# Shaping a nanobody against prefoldin subunit 2

Target, prefoldin subunit 2 from Ditrysia (possibly a single domain): MSQKASTKNPKAKTSEEIFTGFQALRGEQRQLANKISELEMDLNEHKIVIETLRGVDKTRKCFRMVGGVLVERTVAEVLPELESNCEQLPKALKALEEQLSKKGREINEYIECHDIRLQRVDQPPAEAAPEQPSKSNVLVASG

Starting nanobody: DVQLQASGGGSVQAGGSLRLSCVASQNISSNGGLGWYRQVPGSQRERVALIALGIILYAGSVEGRFTISRDNAKNSIYLQMNNLKPEDSAVYYCRAYLSGSYWGQGTQVTVSS

Computed backbone of the complex, before any changes:
């Protein structure tokens, strides 16, 4: 019974293909959100360290870990590099946030195009509440 | 939120050594910055050591005597304090720089002359 030539439809997608495509889009969304979170932490760390180093004499010694080896540097040598990174990080974040927004619209269009039911009808009516993907801990739990 | 637990304080005579530990309740990203601060009653908290972004910075008063290190597998940072002086007596706090700034509870270090 099951062998079928009917599994090949150049135009129509099976329910399994539609669900797999949806999960791929959600996976990409999670990856973007994770990257944004990483860069936000990186930016915050830069801001704190830059403020710290600006309050220290620029000839003060500090040590840079390079490939597992501590190299002695000065604040004057390190600070400009950190300031440059700090200027670039918001640009990278903005680009990723735009990609995340675009992915969200793509997911919504995918839902409408394939009549995907993601509400209580398709999910167990658990008290885990229908959480917003962008706000929920779903991304954290999958890690 | 991340909780930080500092330990290893105690009393020691001048010239002695102590090793402070700070354990995070959650995995600290390798990009997360960590530091040790100290405070004497009536004074502002002062930075003793910082490890962040592959950079280590010590306060001038402790350079050469204190060493900060981290062990990401144990979610911990350490402060090895050698050749302790009475002026090193303080409450020592660890700090994590993640999406915000988090502080541990302090551990008392007392150095007698």
């Amino acid at each position: 019974m099951s062998q079928k030539a009917s599994t090949k439809n150049p135009k129509a997608k099976t329910s399994e293909e539609i669900f797999t495509g949806f999960q791929a889009l959600r996976g990409e969304q999670r990856q973007l959100a994770n990257k944004i979170s990483e860069l936000e932490m990186d930016l915050n760390e830069h801001k704190i360290v830059i403020e710290t180093l600006r309050g220290v004499d620029k000839t003060r010694k500090c040590f840079r870990m390079v490939g597992g080896v501590l190299v002695e540097r000065t604040v004057a040598e390190v600070l400009p590099e950190l300031e440059s990174n700090c200027e670039q990080l918001p640009k990278a974040l903005k680009a990723l946030e735009e990609q995340l927004s675009k992915k969200g619209r793509e997911i919504n269009e995918y839902i409408e195009c394939h009549d995907i039911r993601l509400q209580r009808v398709d999910q167990p009516p658990a008290e885990a509440a229908p959480e917003q993907p962008s706000k929920s801990n779903v991304l954290v739990a999958s890690g | 939120d991340v909780q930080l637990q500092a330990s290893g304080g105690g009393s020691v005579q001048a010239g002695g050594s102590l090793r402070l530990s700070c354990v995070a309740s959650q995995n600290i990203s390798s990009n997360g910055g960590l530091g040790w601060y100290r405070q004497v009653p009536g004074s502002q908290r002062e930075r003793v050591a910082l490890i962040a972004l592959g950079i280590i910075l010590y306060a001038g008063s402790v350079e050469g005597r204190f060493t900060i290190s981290r062990d990401n597998a144990k979610n911990s940072i350490y402060l090895q304090m050698n050749n302790l002086k009475p002026e090193d007596s303080a409450v020592y706090y660890c700090r994590a720089y993640l999406s915000g700034s988090y502080w541990g509870q302090g551990t008392q270090v007392t150095v007698s002359s």

The target site has a helical part, including Glu45, Ile48, Val49, Val78 and Leu82, beside a strand running from Lys61 to Met65. The starting binder pairs the backbone of its CDR2 with that strand and reaches target Ile48 with CDR3. Numbering is sequential along each chain, not by an antibody scheme.

All structures and binding outcomes here are a model's predictions, not measurements. Each candidate is made from and compared with the parent sequence, meaning the best design so far.

## Candidate 1

Q: What happens when binder Gly54 goes to Arg and Ile56 to Pro, both in CDR2?

A: The calculation strongly disfavors the pair. In the parent sequence, these positions form backbone hydrogen bonds with target Met65 and Phe63, respectively. The candidate cannot be placed reliably. Proline lacks an amide hydrogen, so it may break the strand pairing, although arginine could also contribute.

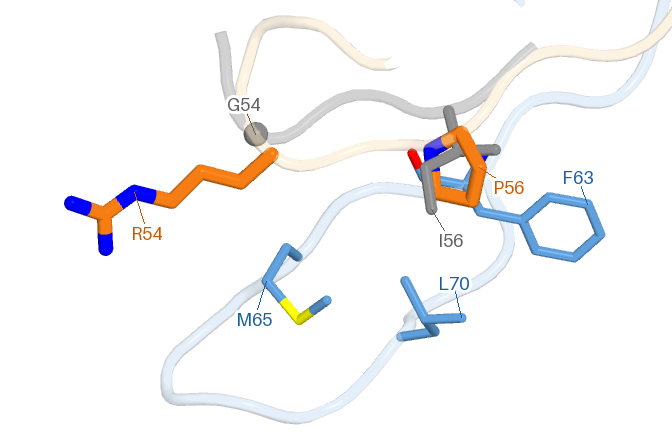
Gly54 to Arg and Ile56 to Pro are overlaid on the parent's pose, with old side chains gray, new ones orange, and target Phe63, Met65 and Leu70 blue. Dashes in these pictures mark polar contacts in a single prediction; only those that persist from model to model count as bonds in the text.

## Candidate 2

Q: How does CDR2 fare with Leu53 to Ile and Gly54 to Arg?

A: This candidate is disfavored. Binder Leu53 originally lies against target Glu45, His46 and Val49, while Gly54 bonds to target Met65. The new pose is uncertain, but a long, charged arginine may fit poorly between the target's helix and strand.

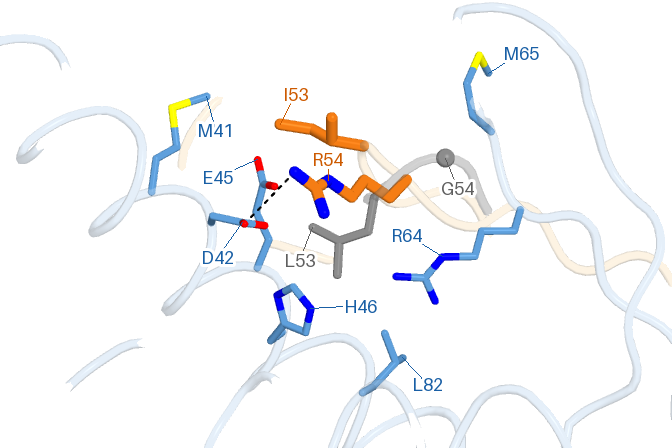
Leu53 to Ile and Gly54 to Arg appear near target Glu45, His46, Arg64 and Met65.

## Candidate 3

Q: What follows from Gly33 to Pro in CDR1 and Tyr97 to Met in CDR3?

A: The calculation favors them, and both enter the parent sequence. Gly33 only grazes target Glu45, whereas Pro33 rests against target Glu45 and Ile48. Met97 keeps the tyrosine's contact with target Ile48. Proline plausibly adds packing and stiffens the loop, though neither substitution is tested alone.

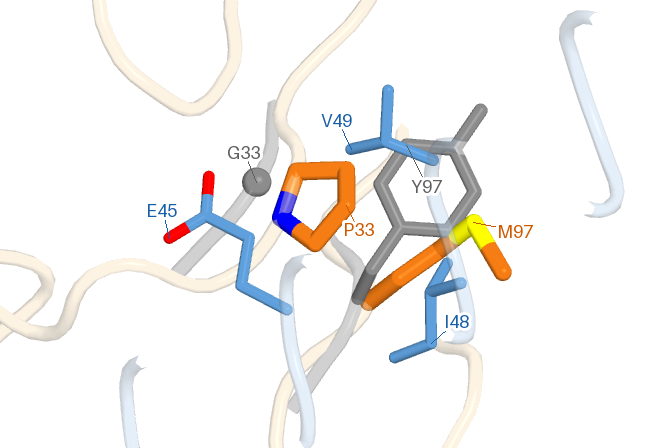
Gly33 to Pro and Tyr97 to Met face target Glu45, Ile48 and Val49, with the old binder overlaid on the new pose.

## Candidate 4

Q: What do Gly32 to Thr and Pro33 to Ile do in CDR1?

A: They are strongly disfavored. The parent's Gly32 backbone hydrogen-bonds to target Glu45, and its Pro33 meets target Glu45 and Ile48. No dependable pose emerges. Adjacent side chains that branch close to the backbone may distort this loop.

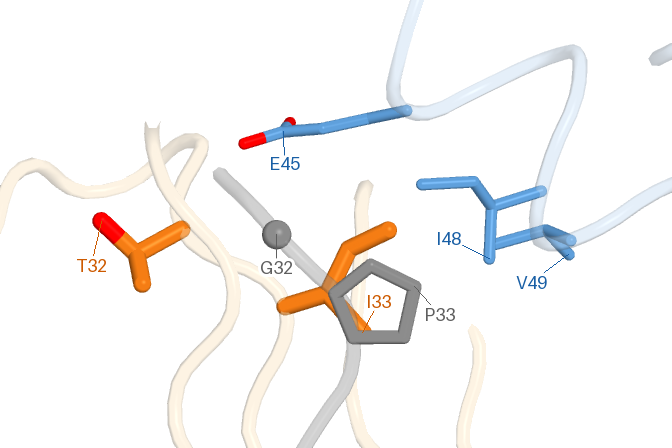
Gly32 to Thr and Pro33 to Ile are drawn with target Glu45, Ile48 and Val49.

## Candidate 5

Q: What if CDR2 swaps isomers, Leu53 to Ile and Ile55 to Leu?

A: The swap is favored and carried forward. Binder Ile53 keeps the backbone hydrogen bond and packing with target Glu45 but leaves target His46 and Val49. Leu55 retains target Cys62 and Val78, trading target Arg64 and Leu82 for target Leu53. Framework Glu63 also regains a salt bridge with target Lys61. Leucine's shape may suit this hydrophobic patch, but the gain belongs to the pair.

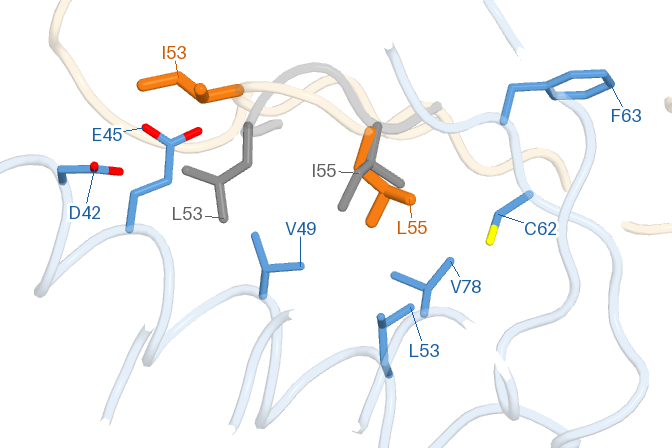
Binder Leu53 to Ile and Ile55 to Leu sit among target Glu45, Val49, Leu53, Cys62 and Val78.

## Candidate 6

Q: How about Leu55 to Gln in CDR2 with Leu98 to Ile in CDR3?

A: The calculation disfavors this by a wide margin. Leu55 nestles among target Leu53, Cys62 and Val78, while Leu98 only skims target Asn44 and Ile48. The candidate's placement is unresolved, but burying a polar amide among nonpolar residues is a likely cost.

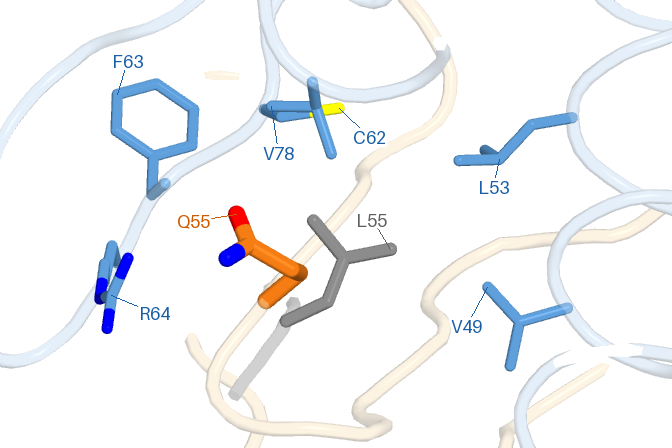
Leu55 to Gln is shown beside target Leu53, Cys62 and Val78.

## Candidate 7

Q: What comes of Ala52 to Lys and Ala59 to Asp in CDR2?

A: These substitutions are heavily disfavored. Ala52 contacts target Glu45, and Ala59 brushes target Arg60. The new charges look complementary to those neighbors, yet no trustworthy pose results. Salt bridges need suitable geometry, and lysine may simply lack room.

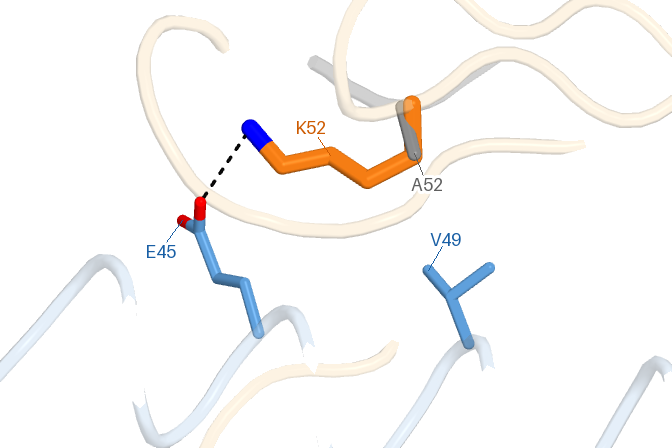
Ala52 to Lys appears with target Glu45 and Val49.

## Candidate 8

Q: How does CDR1 respond to Ser30 to Asn and Pro33 to Thr?

A: The candidate is strongly disfavored. Asn30 settles against target Met41, which serine scarcely reaches. Thr33, however, only grazes target Glu45, Ile48 and Val49. Losing proline's packing and rigidity probably outweighs the added contact.

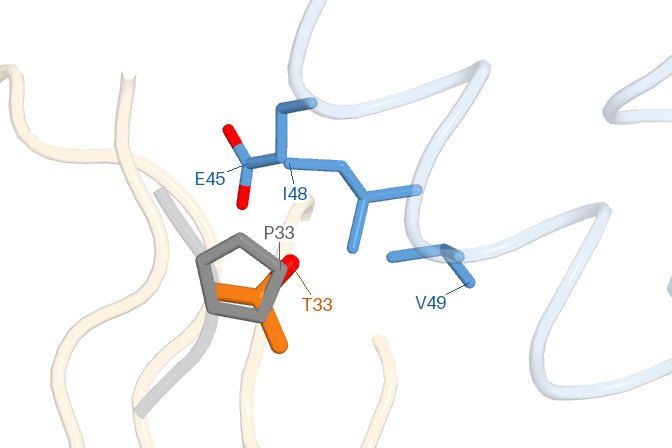
Pro33 to Thr is pictured beside target Glu45, Ile48 and Val49.

## Candidate 9

Q: What is the effect of Gly54 to Asn and Ile56 to Ala in CDR2?

A: The calculation sharply disfavors it. The backbone bonds to target Met65 and Phe63 survive, and Asn54 adds packing with target Arg64 and Met65. But Ala56 loses target Leu70, and binder Leu55 loses target Leu53. Strand pairing seems insufficient without the hydrophobic contacts around it.

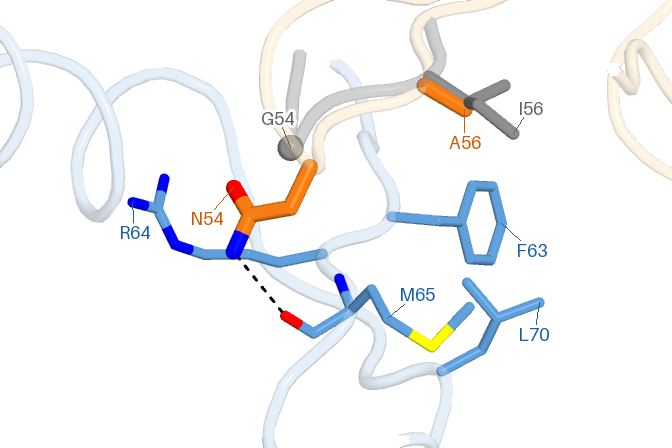
Gly54 to Asn and Ile56 to Ala lie alongside target Phe63, Arg64, Met65 and Leu70.

## Candidate 10

Q: Where do Pro33 to Arg in CDR1 and Leu55 to Phe in CDR2 lead?

A: They give a strongly disfavored candidate. In the parent sequence, Pro33 meets target Glu45 and Ile48, and Leu55 meets target Leu53, Cys62 and Val78. Both replacements are larger and may crowd these surfaces, though there is no reliable pose to check.

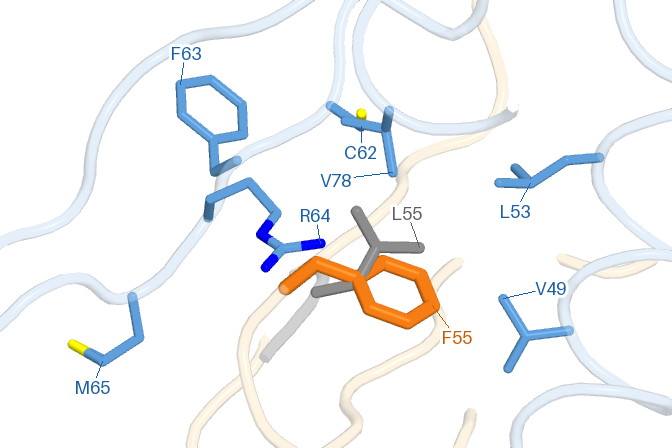
Leu55 to Phe is drawn among target Val49, Leu53, Cys62 and Val78.

## Candidate 11

Q: What about Gly32 to Asn in CDR1 and Ala59 to Ile in CDR2?

A: This pair is heavily disfavored. Gly32 and Ala59 make only glancing contact with target Glu45 and Arg60, respectively, and the candidate's pose is uncertain. The contacts do not explain so large a drop.

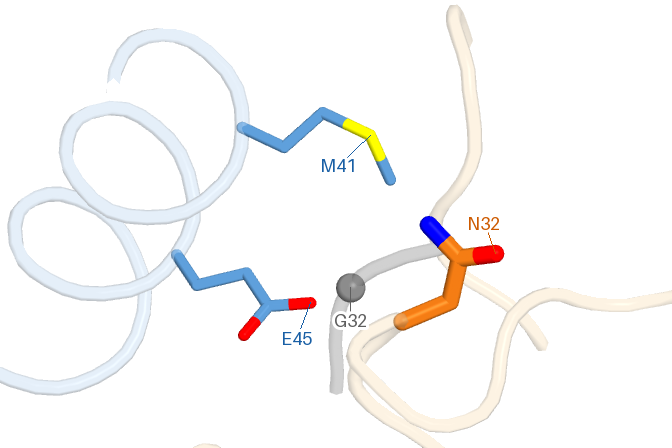
Gly32 to Asn appears near target Met41 and Glu45.

## Candidate 12

Q: What happens with Leu55 to Phe and Leu57 to Phe in CDR2?

A: The calculation strongly disfavors the combination. Phe55 keeps target Val78 but exchanges target Leu53 and Cys62 for Val49, Arg64 and Leu82. Phe57 retains target Arg60 and Cys62 and adds target Leu53 and Val56, while framework Arg47 reaches target Thr52. Broader contact need not mean better fit, and the rings may shift how the loop sits.

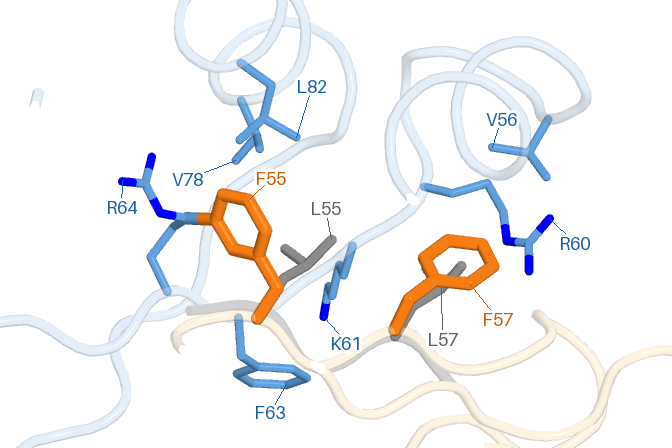
Leu55 to Phe and Leu57 to Phe are shown with target Val56, Arg60, Arg64, Val78 and Leu82.

## Candidate 13

Q: How do Leu55 to Ile and Leu57 to Ile fare at the same positions?

A: They are disfavored by a large margin. Ile55 keeps target Val78 and gains Leu82 but loses target Leu53 and Cys62. Ile57 keeps target Cys62 and loses Arg60. Since Ile55 also occurs in the starting design, the drop may reflect position 57 or the combination.

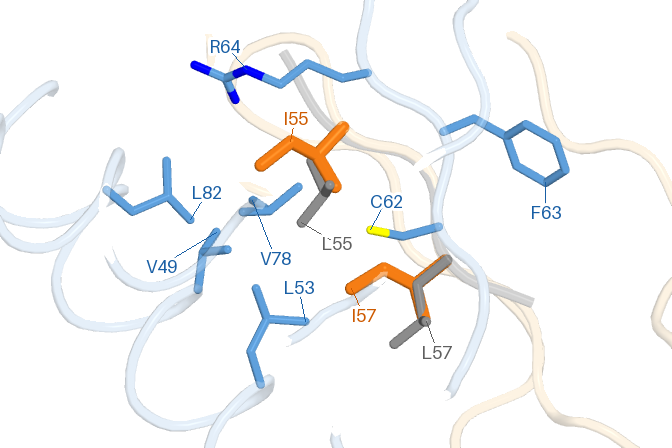
Leu55 to Ile and Leu57 to Ile face target Leu53, Cys62, Val78 and Leu82.

## Candidate 14

Q: What results from Pro33 to His in CDR1 and Leu57 to Trp in CDR2?

A: The result is strongly disfavored. The parent's Pro33 lies on target Glu45 and Ile48, and its Leu57 on target Arg60 and Cys62. The new contacts cannot be assigned with confidence, but either aromatic ring could be too bulky.

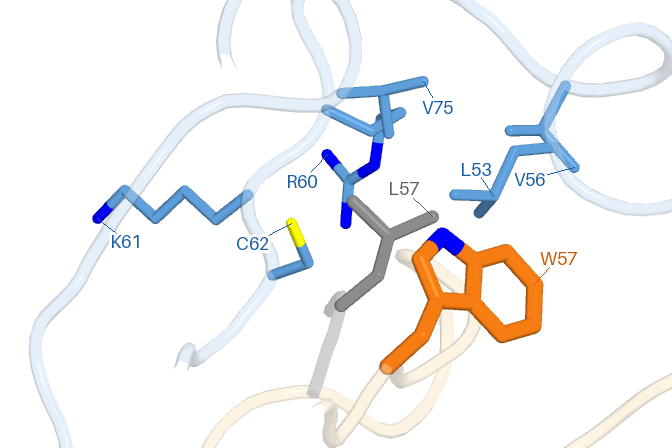
Leu57 to Trp is pictured with target Val56, Arg60, Lys61 and Cys62.

## Candidate 15

Q: How does the calculation treat Ile53 to His and Tyr58 to Met in CDR2?

A: It disfavors them. His53 touches target Glu45 and His46 but lacks isoleucine's backbone bond to Glu45. Met58 gives up tyrosine's packing against target Phe63 and merely brushes target Arg60. Binder Ala52 also loses target Glu45. Any of these losses could contribute.

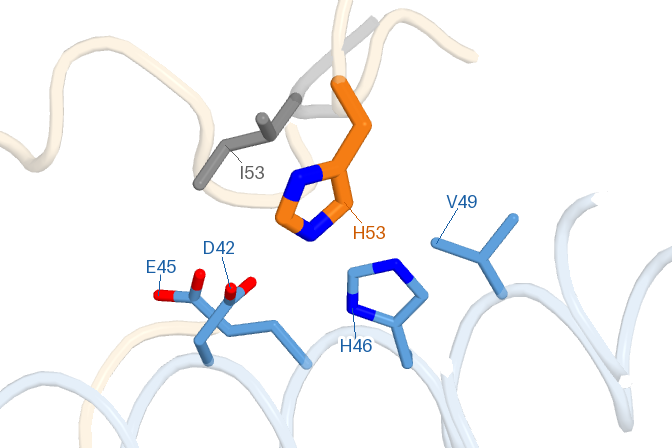
Ile53 to His sits near target Asp42, Glu45, His46 and Val49.

## Candidate 16

Q: What do Gly32 to Ala in CDR1 and Ala52 to Gly in CDR2 bring?

A: The pair is favored and joins the parent sequence. Position 32 still only skims target Glu45, and Gly52 gives up alanine's contact with it. Elsewhere, binder Ser29 gains a hydrogen bond to target Glu45 as Ile53 loses its own, and binder Arg47 and Leu50 meet target Thr52. Moving a methyl group between loops may let the nanobody settle differently.

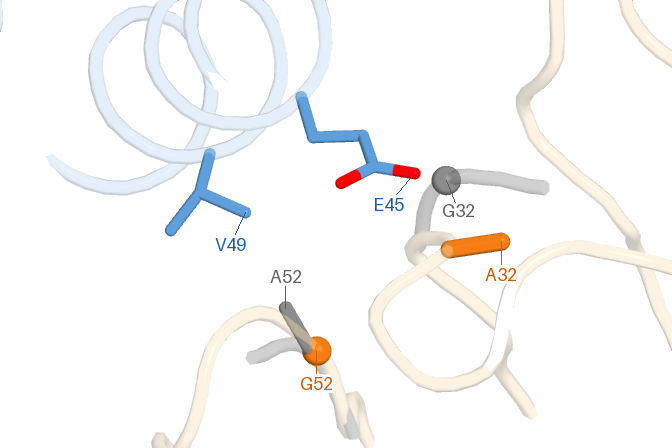
Gly32 to Ala and Ala52 to Gly are drawn beside target Glu45 and Val49.

## Candidate 17

Q: What follows from Ala32 to Ser in CDR1 and Gly54 to Ile in CDR2?

A: The calculation disfavors this candidate. Ser32 loses alanine's faint touch on target Glu45. Ile54 trades the backbone pairing with target Met65 for bonds to target Glu45 and Arg64, plus packing against the helices. Binder Asn31 and Ile53 gain hydrogen bonds to target Glu45, but Ser29 loses its own and Pro33 leaves target Val49. The new contacts apparently fail to repay those lost.

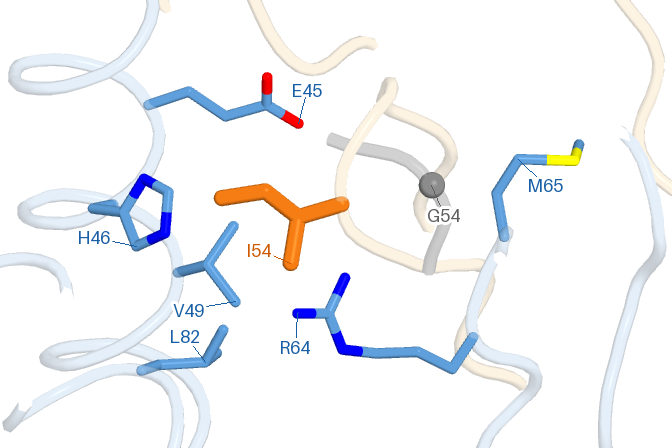
Gly54 to Ile appears among target Glu45, His46, Val49, Arg64, Met65 and Leu82.

## What this target wants

Candidate 16 is the best overall, strongly favored over the start and with a confidently predicted interface. It carries Gly32 to Ala, Gly33 to Pro, Ala52 to Gly, Leu53 to Ile, Ile55 to Leu and Tyr97 to Met.

Final nanobody: DVQLQASGGGSVQAGGSLRLSCVASQNISSNAPLGWYRQVPGSQRERVALIGIGLILYAGSVEGRFTISRDNAKNSIYLQMNNLKPEDSAVYYCRAMLSGSYWGQGTQVTVSS

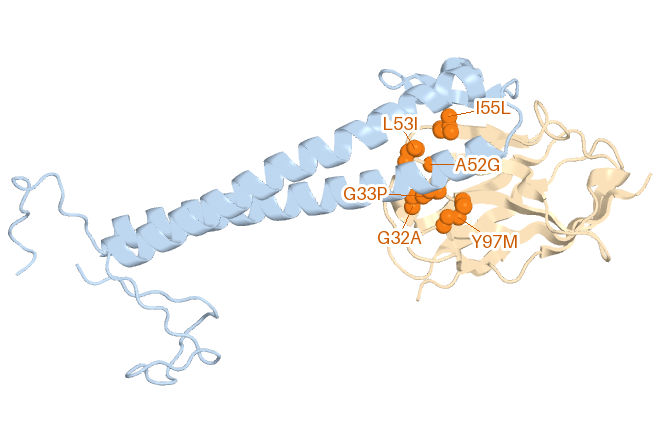
The final complex shows the target in pale blue, the binder in pale orange, and side chains that differ from the start as orange spheres.

The predictions favor a CDR2 that pairs with the target's strand, through binder Gly54 with target Met65 and binder Ile56 with target Phe63. Around this pairing they favor medium aliphatic side chains: Ile53 against the target's helices, Leu55 among target Leu53, Cys62 and Val78, Ile56 on target Phe63 and Leu70, and Leu57 on target Val56 and Cys62. Binder Tyr58 adds aromatic contact with target Phe63, and binder Glu63 forms a salt bridge with target Lys61.

On the helical side, they favor binder Pro33 and Met97 against target Ile48, a hydrogen bond from binder Ser29 to target Glu45, and very small residues at binder positions 32 and 52.

Because substitutions come in pairs, preferences at single positions remain inferences. With that caution, the predictions argue against replacing binder Pro33 or Gly54, putting proline or alanine at 56, making 55 polar, placing aromatic rings at 55 or 57, or adding charges merely because an opposite charge lies nearby.